Changing a nanobody against a dihydroorotate dehydrogenase subunit

The binder covers a surface of strands and loops, with a bit of helix, on the FAD-binding FR-type domain of the probable dihydroorotate dehydrogenase B (NAD(+)) electron transfer subunit from Methanocaldococcus jannaschii. All structures and binding outcomes here are computed, not measured.

Target: EKPVICRIKEIIEESPTVKTFVVDKDFDFKPGQFAMLWLPGVDEKPFGFSSKNSFSVARVGEFTKKMHELKEGDIIGVRGPYGTYFEP

Starting nanobody: QVQLVETGGGSVQAGDSLTLSCAASERIDSLLAMGWYRQVPGKEREPVAALLLFDGSTNYADSVEGRFTISRDNAKNTMYLRMSSLKPEDTAVYYCAAAKTDSSRRIRFYWGQGTQVTVSS

A model of the two together, with the target as the first chain:
Amino acid sequence: EKPVICRIKEIIEESPTVKTFVVDKDFDFKPGQFAMLWLPGVDEKPFGFSSKNSFSVARVGEFTKKMHELKEGDIIGVRGPYGTYFEP
Amino acid sequence: QVQLVETGGGSVQAGDSLTLSCAASERIDSLLAMGWYRQVPGKEREPVAALLLFDGSTNYADSVEGRFTISRDNAKNTMYLRMSSLKPEDTAVYYCAAAKTDSSRRIRFYWGQGTQVTVSS
Repeated sequence: EKPVICRIKEIIEESPTVKTFVVDKDFDFKPGQFAMLWLPGVDEKPFGFSSKNSFSVARVGEFTKKMHELKEGDIIGVRGPYGTYFEP
Repeated sequence: QVQLVETGGGSVQAGDSLTLSCAASERIDSLLAMGWYRQVPGKEREPVAALLLFDGSTNYADSVEGRFTISRDNAKNTMYLRMSSLKPEDTAVYYCAAAKTDSSRRIRFYWGQGTQVTVSS
């Protein structure tokens, strides 16, 4: 339940409203799983994996607007993966 | 806590469409995620489609992409799976699932009882 602390290595602008955040840690996920992304001092929200080390974030509200303000070198937390393997 | 009830299953012919519904016992906009899974007897339950309720993003299994659409109606506390161009391989029991954070910030998963979909040649 403790987040893994990750550094943002790269930010890719996929569109005017979508950015992909590439982090410095790999996660072994399965299709349909998600992670909780944590912004220290702000909040945490669920996002799907776009790869073993990346997350695509659409700017749709307050939390995701703050995500879009992040820069390379910034720190985020990652909890997960959650989904198929955590279900009874 | 979260109760989920699937409806809409049935027997159809290959090429037909069906829409499954999953009614939730609480507001779905308070949940982290909802999704559809399916199980063929003797095999493990596999993911079909997922919906992250925070941002509305969707994910589909490769075998159903382009044919199935997951959606929601927050006012009715209901998630849907619209299945088109059905194939005999889609025959399975379909389960609705939901994820929620508990008071200890652990992620808890809830399941419906399942609804049978049978697709004949």

Numbering is sequential along each chain. Every change is to the binder, and each variant is made from and compared with the baseline, the best design so far.

Q: In CDR1, Leu32 rests against the target's Phe34, Met36 and Pro46. Is Leu32Ile bad news for binding?

A: No, it is predicted to be neither good nor bad, so Leu32 stays. Isoleucine meets the same partners, probably because it is similarly sized and nonpolar.

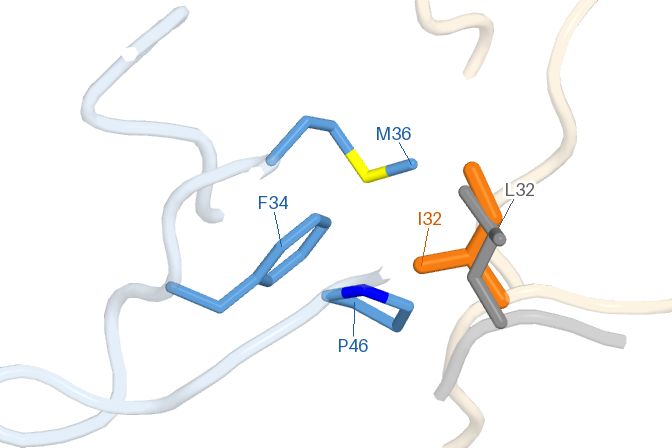
Leu32Ile beside Phe34, Met36 and Pro46, with the old side chain gray, the new one orange and target residues blue. These views use one predicted model apiece and draw its polar contacts as dashes; the text follows the consensus of the predictions, so the two can differ.

Q: What would you expect from Leu32Arg, at that same nonpolar patch?

A: Predicted binding weakens, and no reliable placement emerges. A long, charged side chain probably suits this patch poorly.

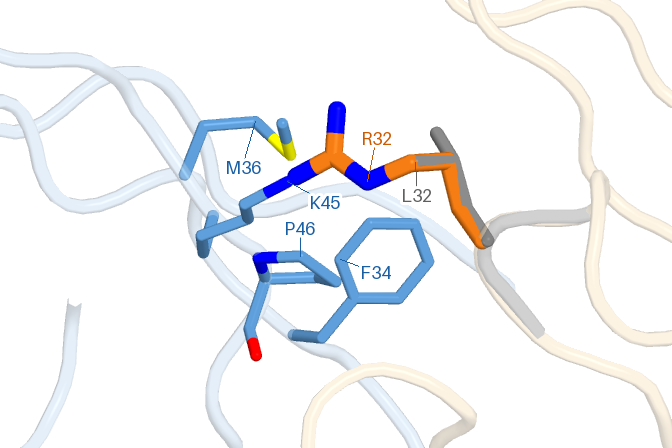
Leu32Arg overlaid on the baseline pose, near Phe34, Met36 and Pro46.

Q: In CDR3, Phe109 lies against the target's Tyr82, Gly83, Phe86 and Glu87. Is binding impaired by Phe109Ile?

A: Yes, in the prediction, and the docking becomes uncertain. Isoleucine may cover this loop less well than a flat ring.

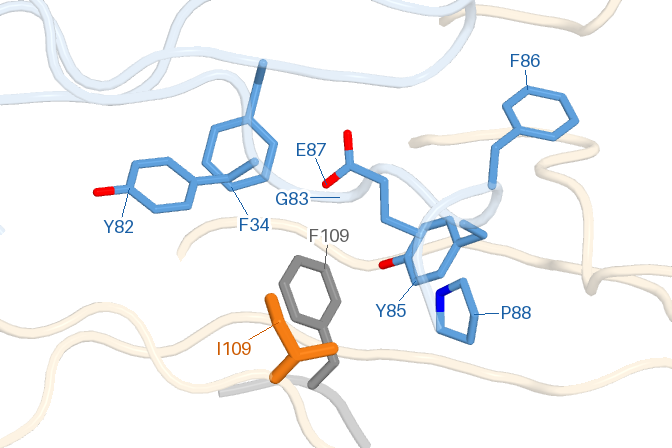
Phe109Ile near Tyr82, Gly83, Phe86 and Glu87.

Q: Ile107, also in CDR3, touches the target's Tyr82. How does Ile107Thr + Phe109Gly fare, with Phe109 leaving the same loop?

A: It is predicted to fare worse, with no dependable pose. Both changes remove nonpolar surface, and either could be responsible.

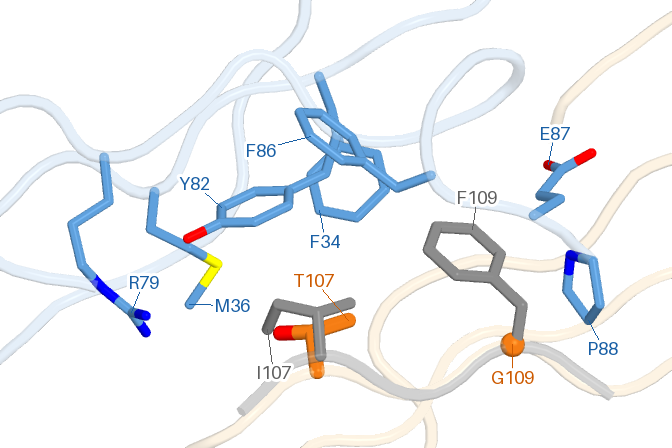
Ile107Thr + Phe109Gly overlaid on the baseline pose, near Tyr82 and Phe86.

Q: Arg105 in CDR3 forms a salt bridge with the target's Glu44 and a backbone hydrogen bond to its Arg79, despite their like charges. Is Arg105Tyr bad news?

A: Yes, the prediction is unfavorable and the pose unsettled. Losing the salt bridge probably costs more than relieving the repulsion gains.

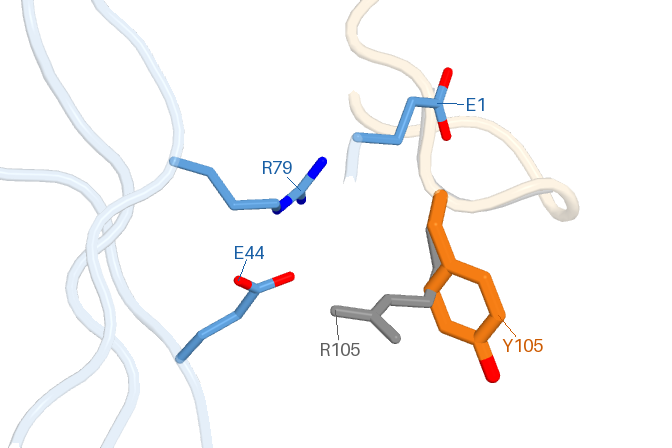
Arg105Tyr overlaid on the baseline pose, near Glu44 and Arg79.

Q: Phe54 in CDR2 nestles among the target's Lys45, Pro46, Phe47, Phe63 and Thr64, while Phe109 covers the Tyr82 loop. What should Phe54Leu + Phe109Thr do?

A: They weaken predicted binding, leaving the placement unclear. Two aromatic rings go at once, so their effects cannot be separated.

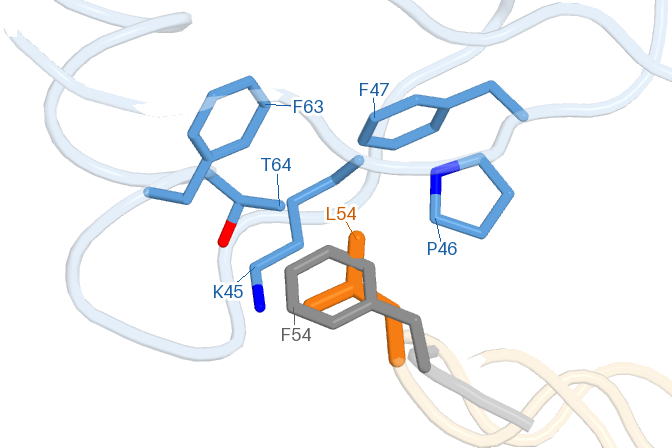
Phe54Leu near Pro46, Phe47 and Phe63.

Q: In CDR2, Leu52 contacts the target's Phe34 and Phe47, and Asp55 grazes its Phe47 and Val60. Is binding impaired by Leu52Arg + Asp55Leu?

A: Yes, as modelled, and no convincing complex forms. Charge in a nonpolar contact is a plausible cause, though Leu55 may contribute.

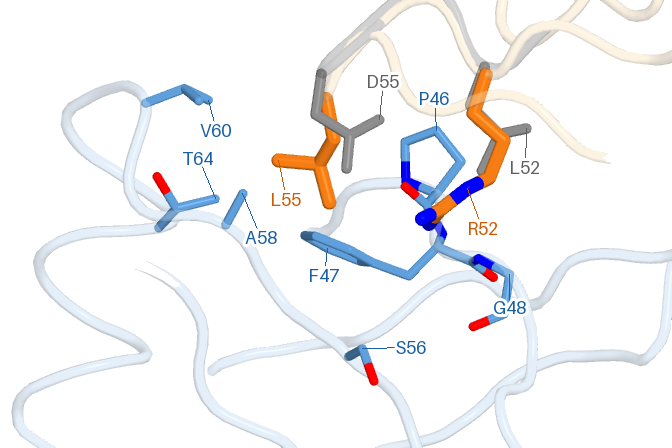
Leu52Arg + Asp55Leu overlaid on the baseline pose, near Phe47 and Val60.

Q: Phe54 sits by the target's Phe47, while Arg106 in CDR3 has no regular partner. How does Phe54Tyr + Arg106Tyr fare?

A: It fares worse in the prediction, with an uncertain pose. The added hydroxyl at 54 may fit badly, or Arg106 may matter indirectly.

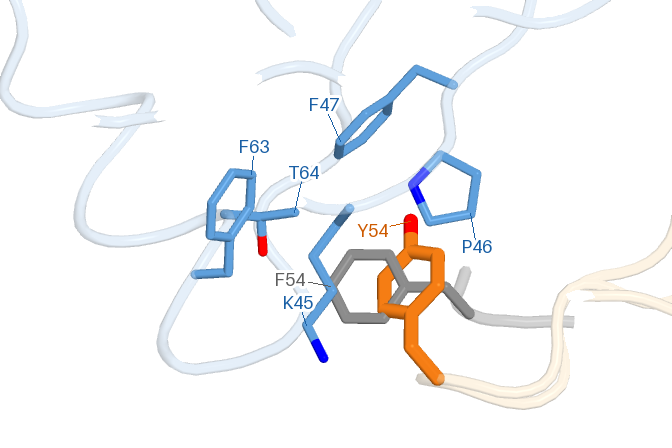
Phe54Tyr near Pro46, Phe47 and Thr64.

Q: Asn59 in CDR2 hydrogen-bonds to the backbone of the target's Gly32. Is Phe54Asp + Asn59Trp, which also replaces the ring beside Phe47, bad news?

A: Yes, predicted binding falls and the docking is unreliable. Aspartate brings charge to a largely nonpolar site, and bulky tryptophan may break the hydrogen bond.

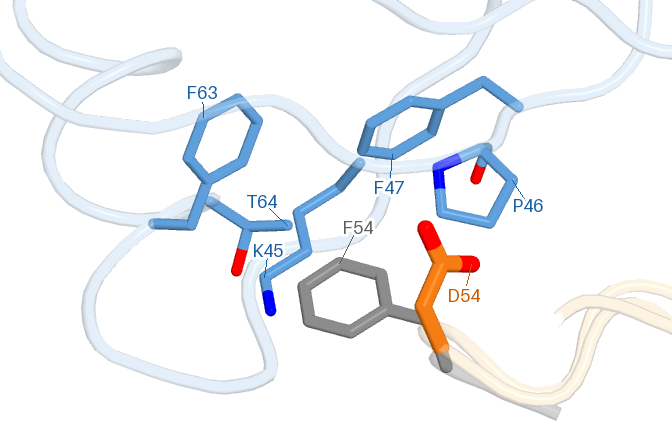
Phe54Asp overlaid on the baseline pose, near Lys45, Phe47 and Phe63.

Q: What would you expect from Phe54Met alone, in the site running from the target's Lys45 to Thr64?

A: Predicted binding weakens, without a trustworthy pose. This isolates position 54 and suggests that being nonpolar is not enough: the ring's shape probably matters.

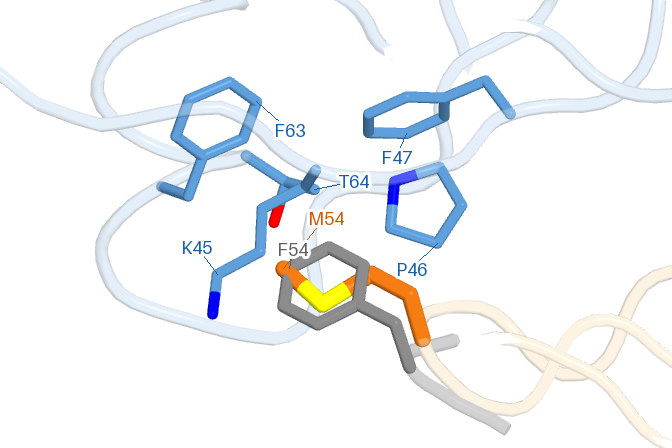
Phe54Met near Lys45, Phe47 and Thr64.

Q: Is binding impaired by Phe54Tyr + Ile107Leu, where the old residues meet the target's Phe47 site and Tyr82, respectively?

A: Yes, computed binding suffers and the placement is doubtful. Both Tyr54 variants lose, which casts suspicion on the hydroxyl, but neither isolates it.

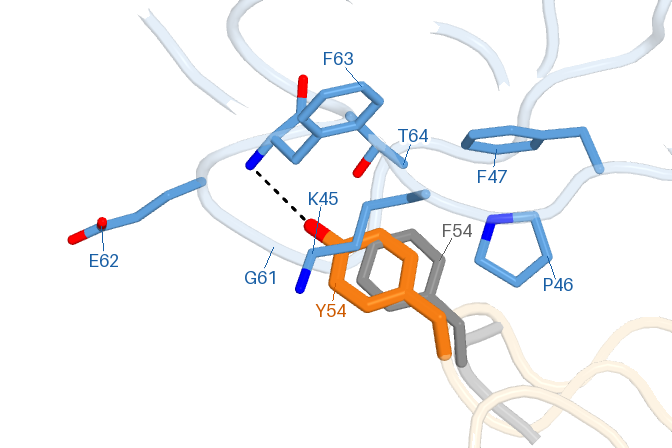
Phe54Tyr near Phe47, Glu62 and Thr64.

Q: Leu52 and Phe54 both touch the target's Phe47. How does Leu52Val + Phe54Gln fare?

A: It is expected to fare worse, and no firm pose appears. A shorter side chain and a polar one probably cover Phe47 less well.

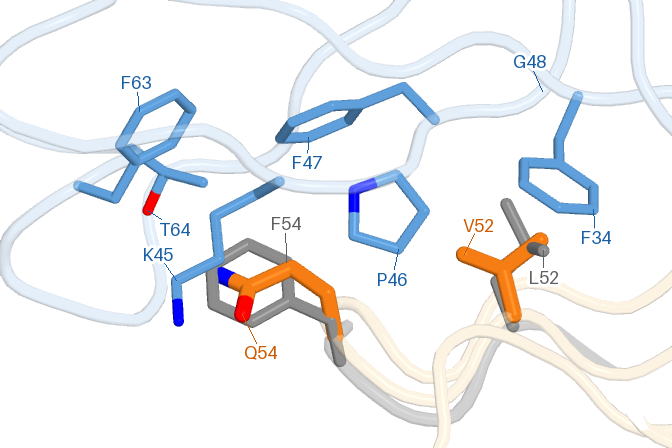
Leu52Val + Phe54Gln near Phe34, Pro46 and Phe47.

Q: Arg106 lacks a lasting contact, whereas Phe109 lines the target's Tyr82 loop. Is Arg106Ser + Phe109Met bad news?

A: Yes, by prediction, and the binder's position is unresolved. This pose may need the ring at 109, although Ser106 could share the blame.

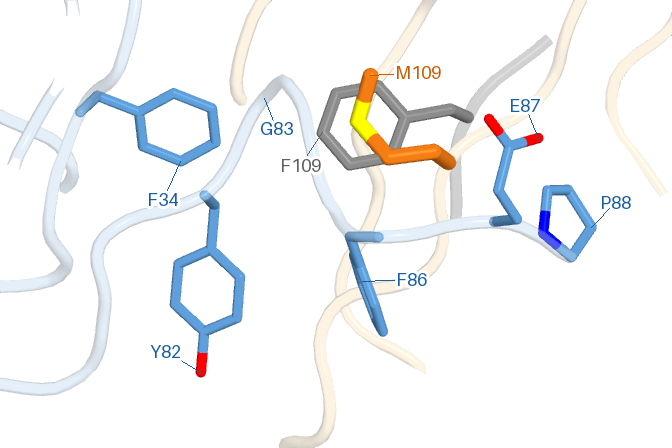
Phe109Met near Tyr82, Phe86 and Glu87.

Q: Ala33 in CDR1 touches the target's Phe34, and Thr101 in CDR3 has no consistent partner. What should Ala33Glu + Thr101Leu do?

A: They greatly strengthen predicted binding and become the baseline. The binder shifts, and Glu33 lies against the target's Gly83 and Thr84, hydrogen-bonding to Thr84's backbone and side chain. Leu101 only brushes Met36 and Arg79.

In the binder's framework, Tyr37 gains a hydrogen bond to Thr84 and Pro47 meets Phe86. Meanwhile Leu52 leaves the target's Phe47, and Phe54 leaves Lys45 and Thr64. The new hydrogen bonds plausibly anchor the pose, but neither change is tested alone.

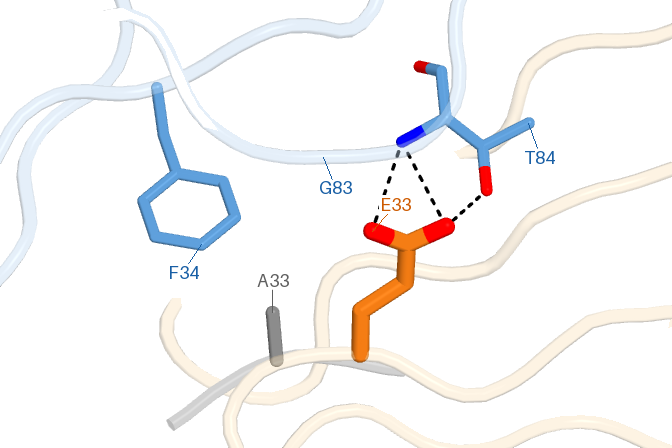
Ala33Glu near Phe34, Gly83 and Thr84.

Q: In this pose, Ala99 in CDR3 has no steady partner and Phe109 only skims the target's Thr84. Is binding impaired by Ala99Leu + Phe109Gln?

A: Not at all; predicted binding is enhanced, and both changes carry forward. Leu99 reaches the target's Phe34, while Gln109 makes no lasting contact. Leucine may fill a gap, and the shift has probably made the ring at 109 dispensable, though the credit cannot be divided.

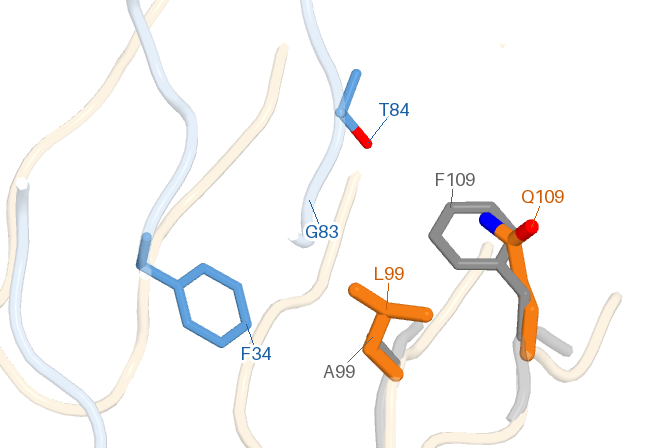
Ala99Leu + Phe109Gln near Phe34, Gly83 and Thr84.

Q: Asp55 now has no regular contact with the target. How does Asp55Thr fare?

A: It fares better in the prediction and becomes the baseline. Thr55 settles against the target's Phe47, whose ring probably prefers a neutral, methyl-bearing neighbor to a carboxylate. The binder's Leu32 gains Met36, Glu33 gains Phe34 and Leu52 gains Pro46, while Phe54 loses Phe34.

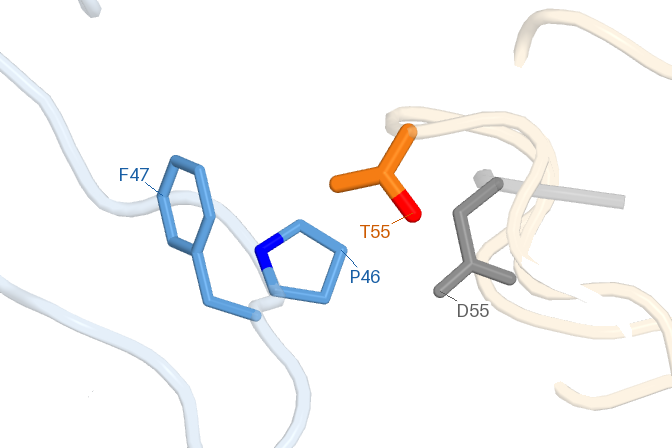
Asp55Thr near Pro46 and Phe47.

Q: Asn59 now rests on the target's Phe86, and Ile107 on its Tyr82. Is Asn59Leu + Ile107Leu bad news?

A: Yes, predicted binding is far worse, so the baseline stands. Both leucines keep those partners, with Leu59 adding Gly32 and Leu107 adding Phe34. The binder's Phe54 regains Phe34, but Leu32 loses Met36, Glu33 loses Phe34 and Tyr37 loses its packing against Thr84. The fit may be disturbed, though these contacts do not readily explain so large a drop.

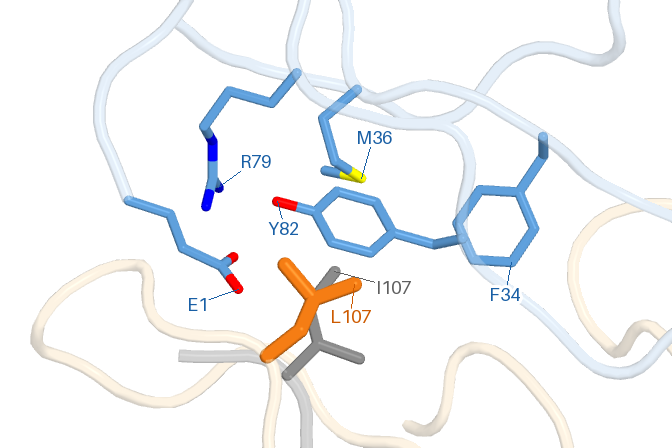
Ile107Leu near Phe34, Met36 and Tyr82.

The best design overall carries Ala33Glu + Asp55Thr + Ala99Leu + Thr101Leu + Phe109Gln. It is predicted to bind far better than the start, with a confidently modelled interface.

Final nanobody: QVQLVETGGGSVQAGDSLTLSCAASERIDSLLEMGWYRQVPGKEREPVAALLLFTGSTNYADSVEGRFTISRDNAKNTMYLRMSSLKPEDTAVYYCAALKLDSSRRIRQYWGQGTQVTVSS

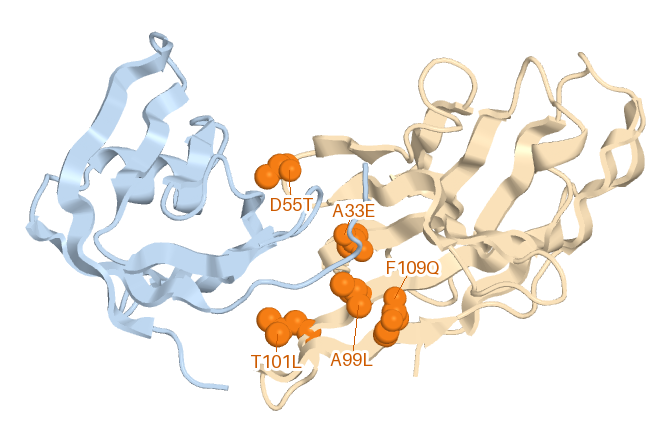
The final complex, with the target pale blue, the binder pale orange and changed side chains as orange spheres.

The predictions favor nonpolar cover for the target's Phe34, Met36, Pro46 and Phe47, supplied by the binder's Leu32, Leu52, Phe54, Thr55 and Leu99. Position 54 does best as phenylalanine, and 55 prefers threonine to aspartate. The favored pose also has hydrogen bonds from Glu33 and Tyr37 to the target's Thr84, a salt bridge from Arg105 to its Glu44, Ile107 against its Tyr82, and Pro47, Ala50, Asn59 and Ala61 around its Phe86.

The predictions argue against arginine at 32, tyrosine at 105, replacing Phe54 and pairing leucines at 59 and 107. Charge at 52 is also suspect. The ring at 109 appears needed only in the starting pose, so a position's needs should be reconsidered whenever the binder shifts.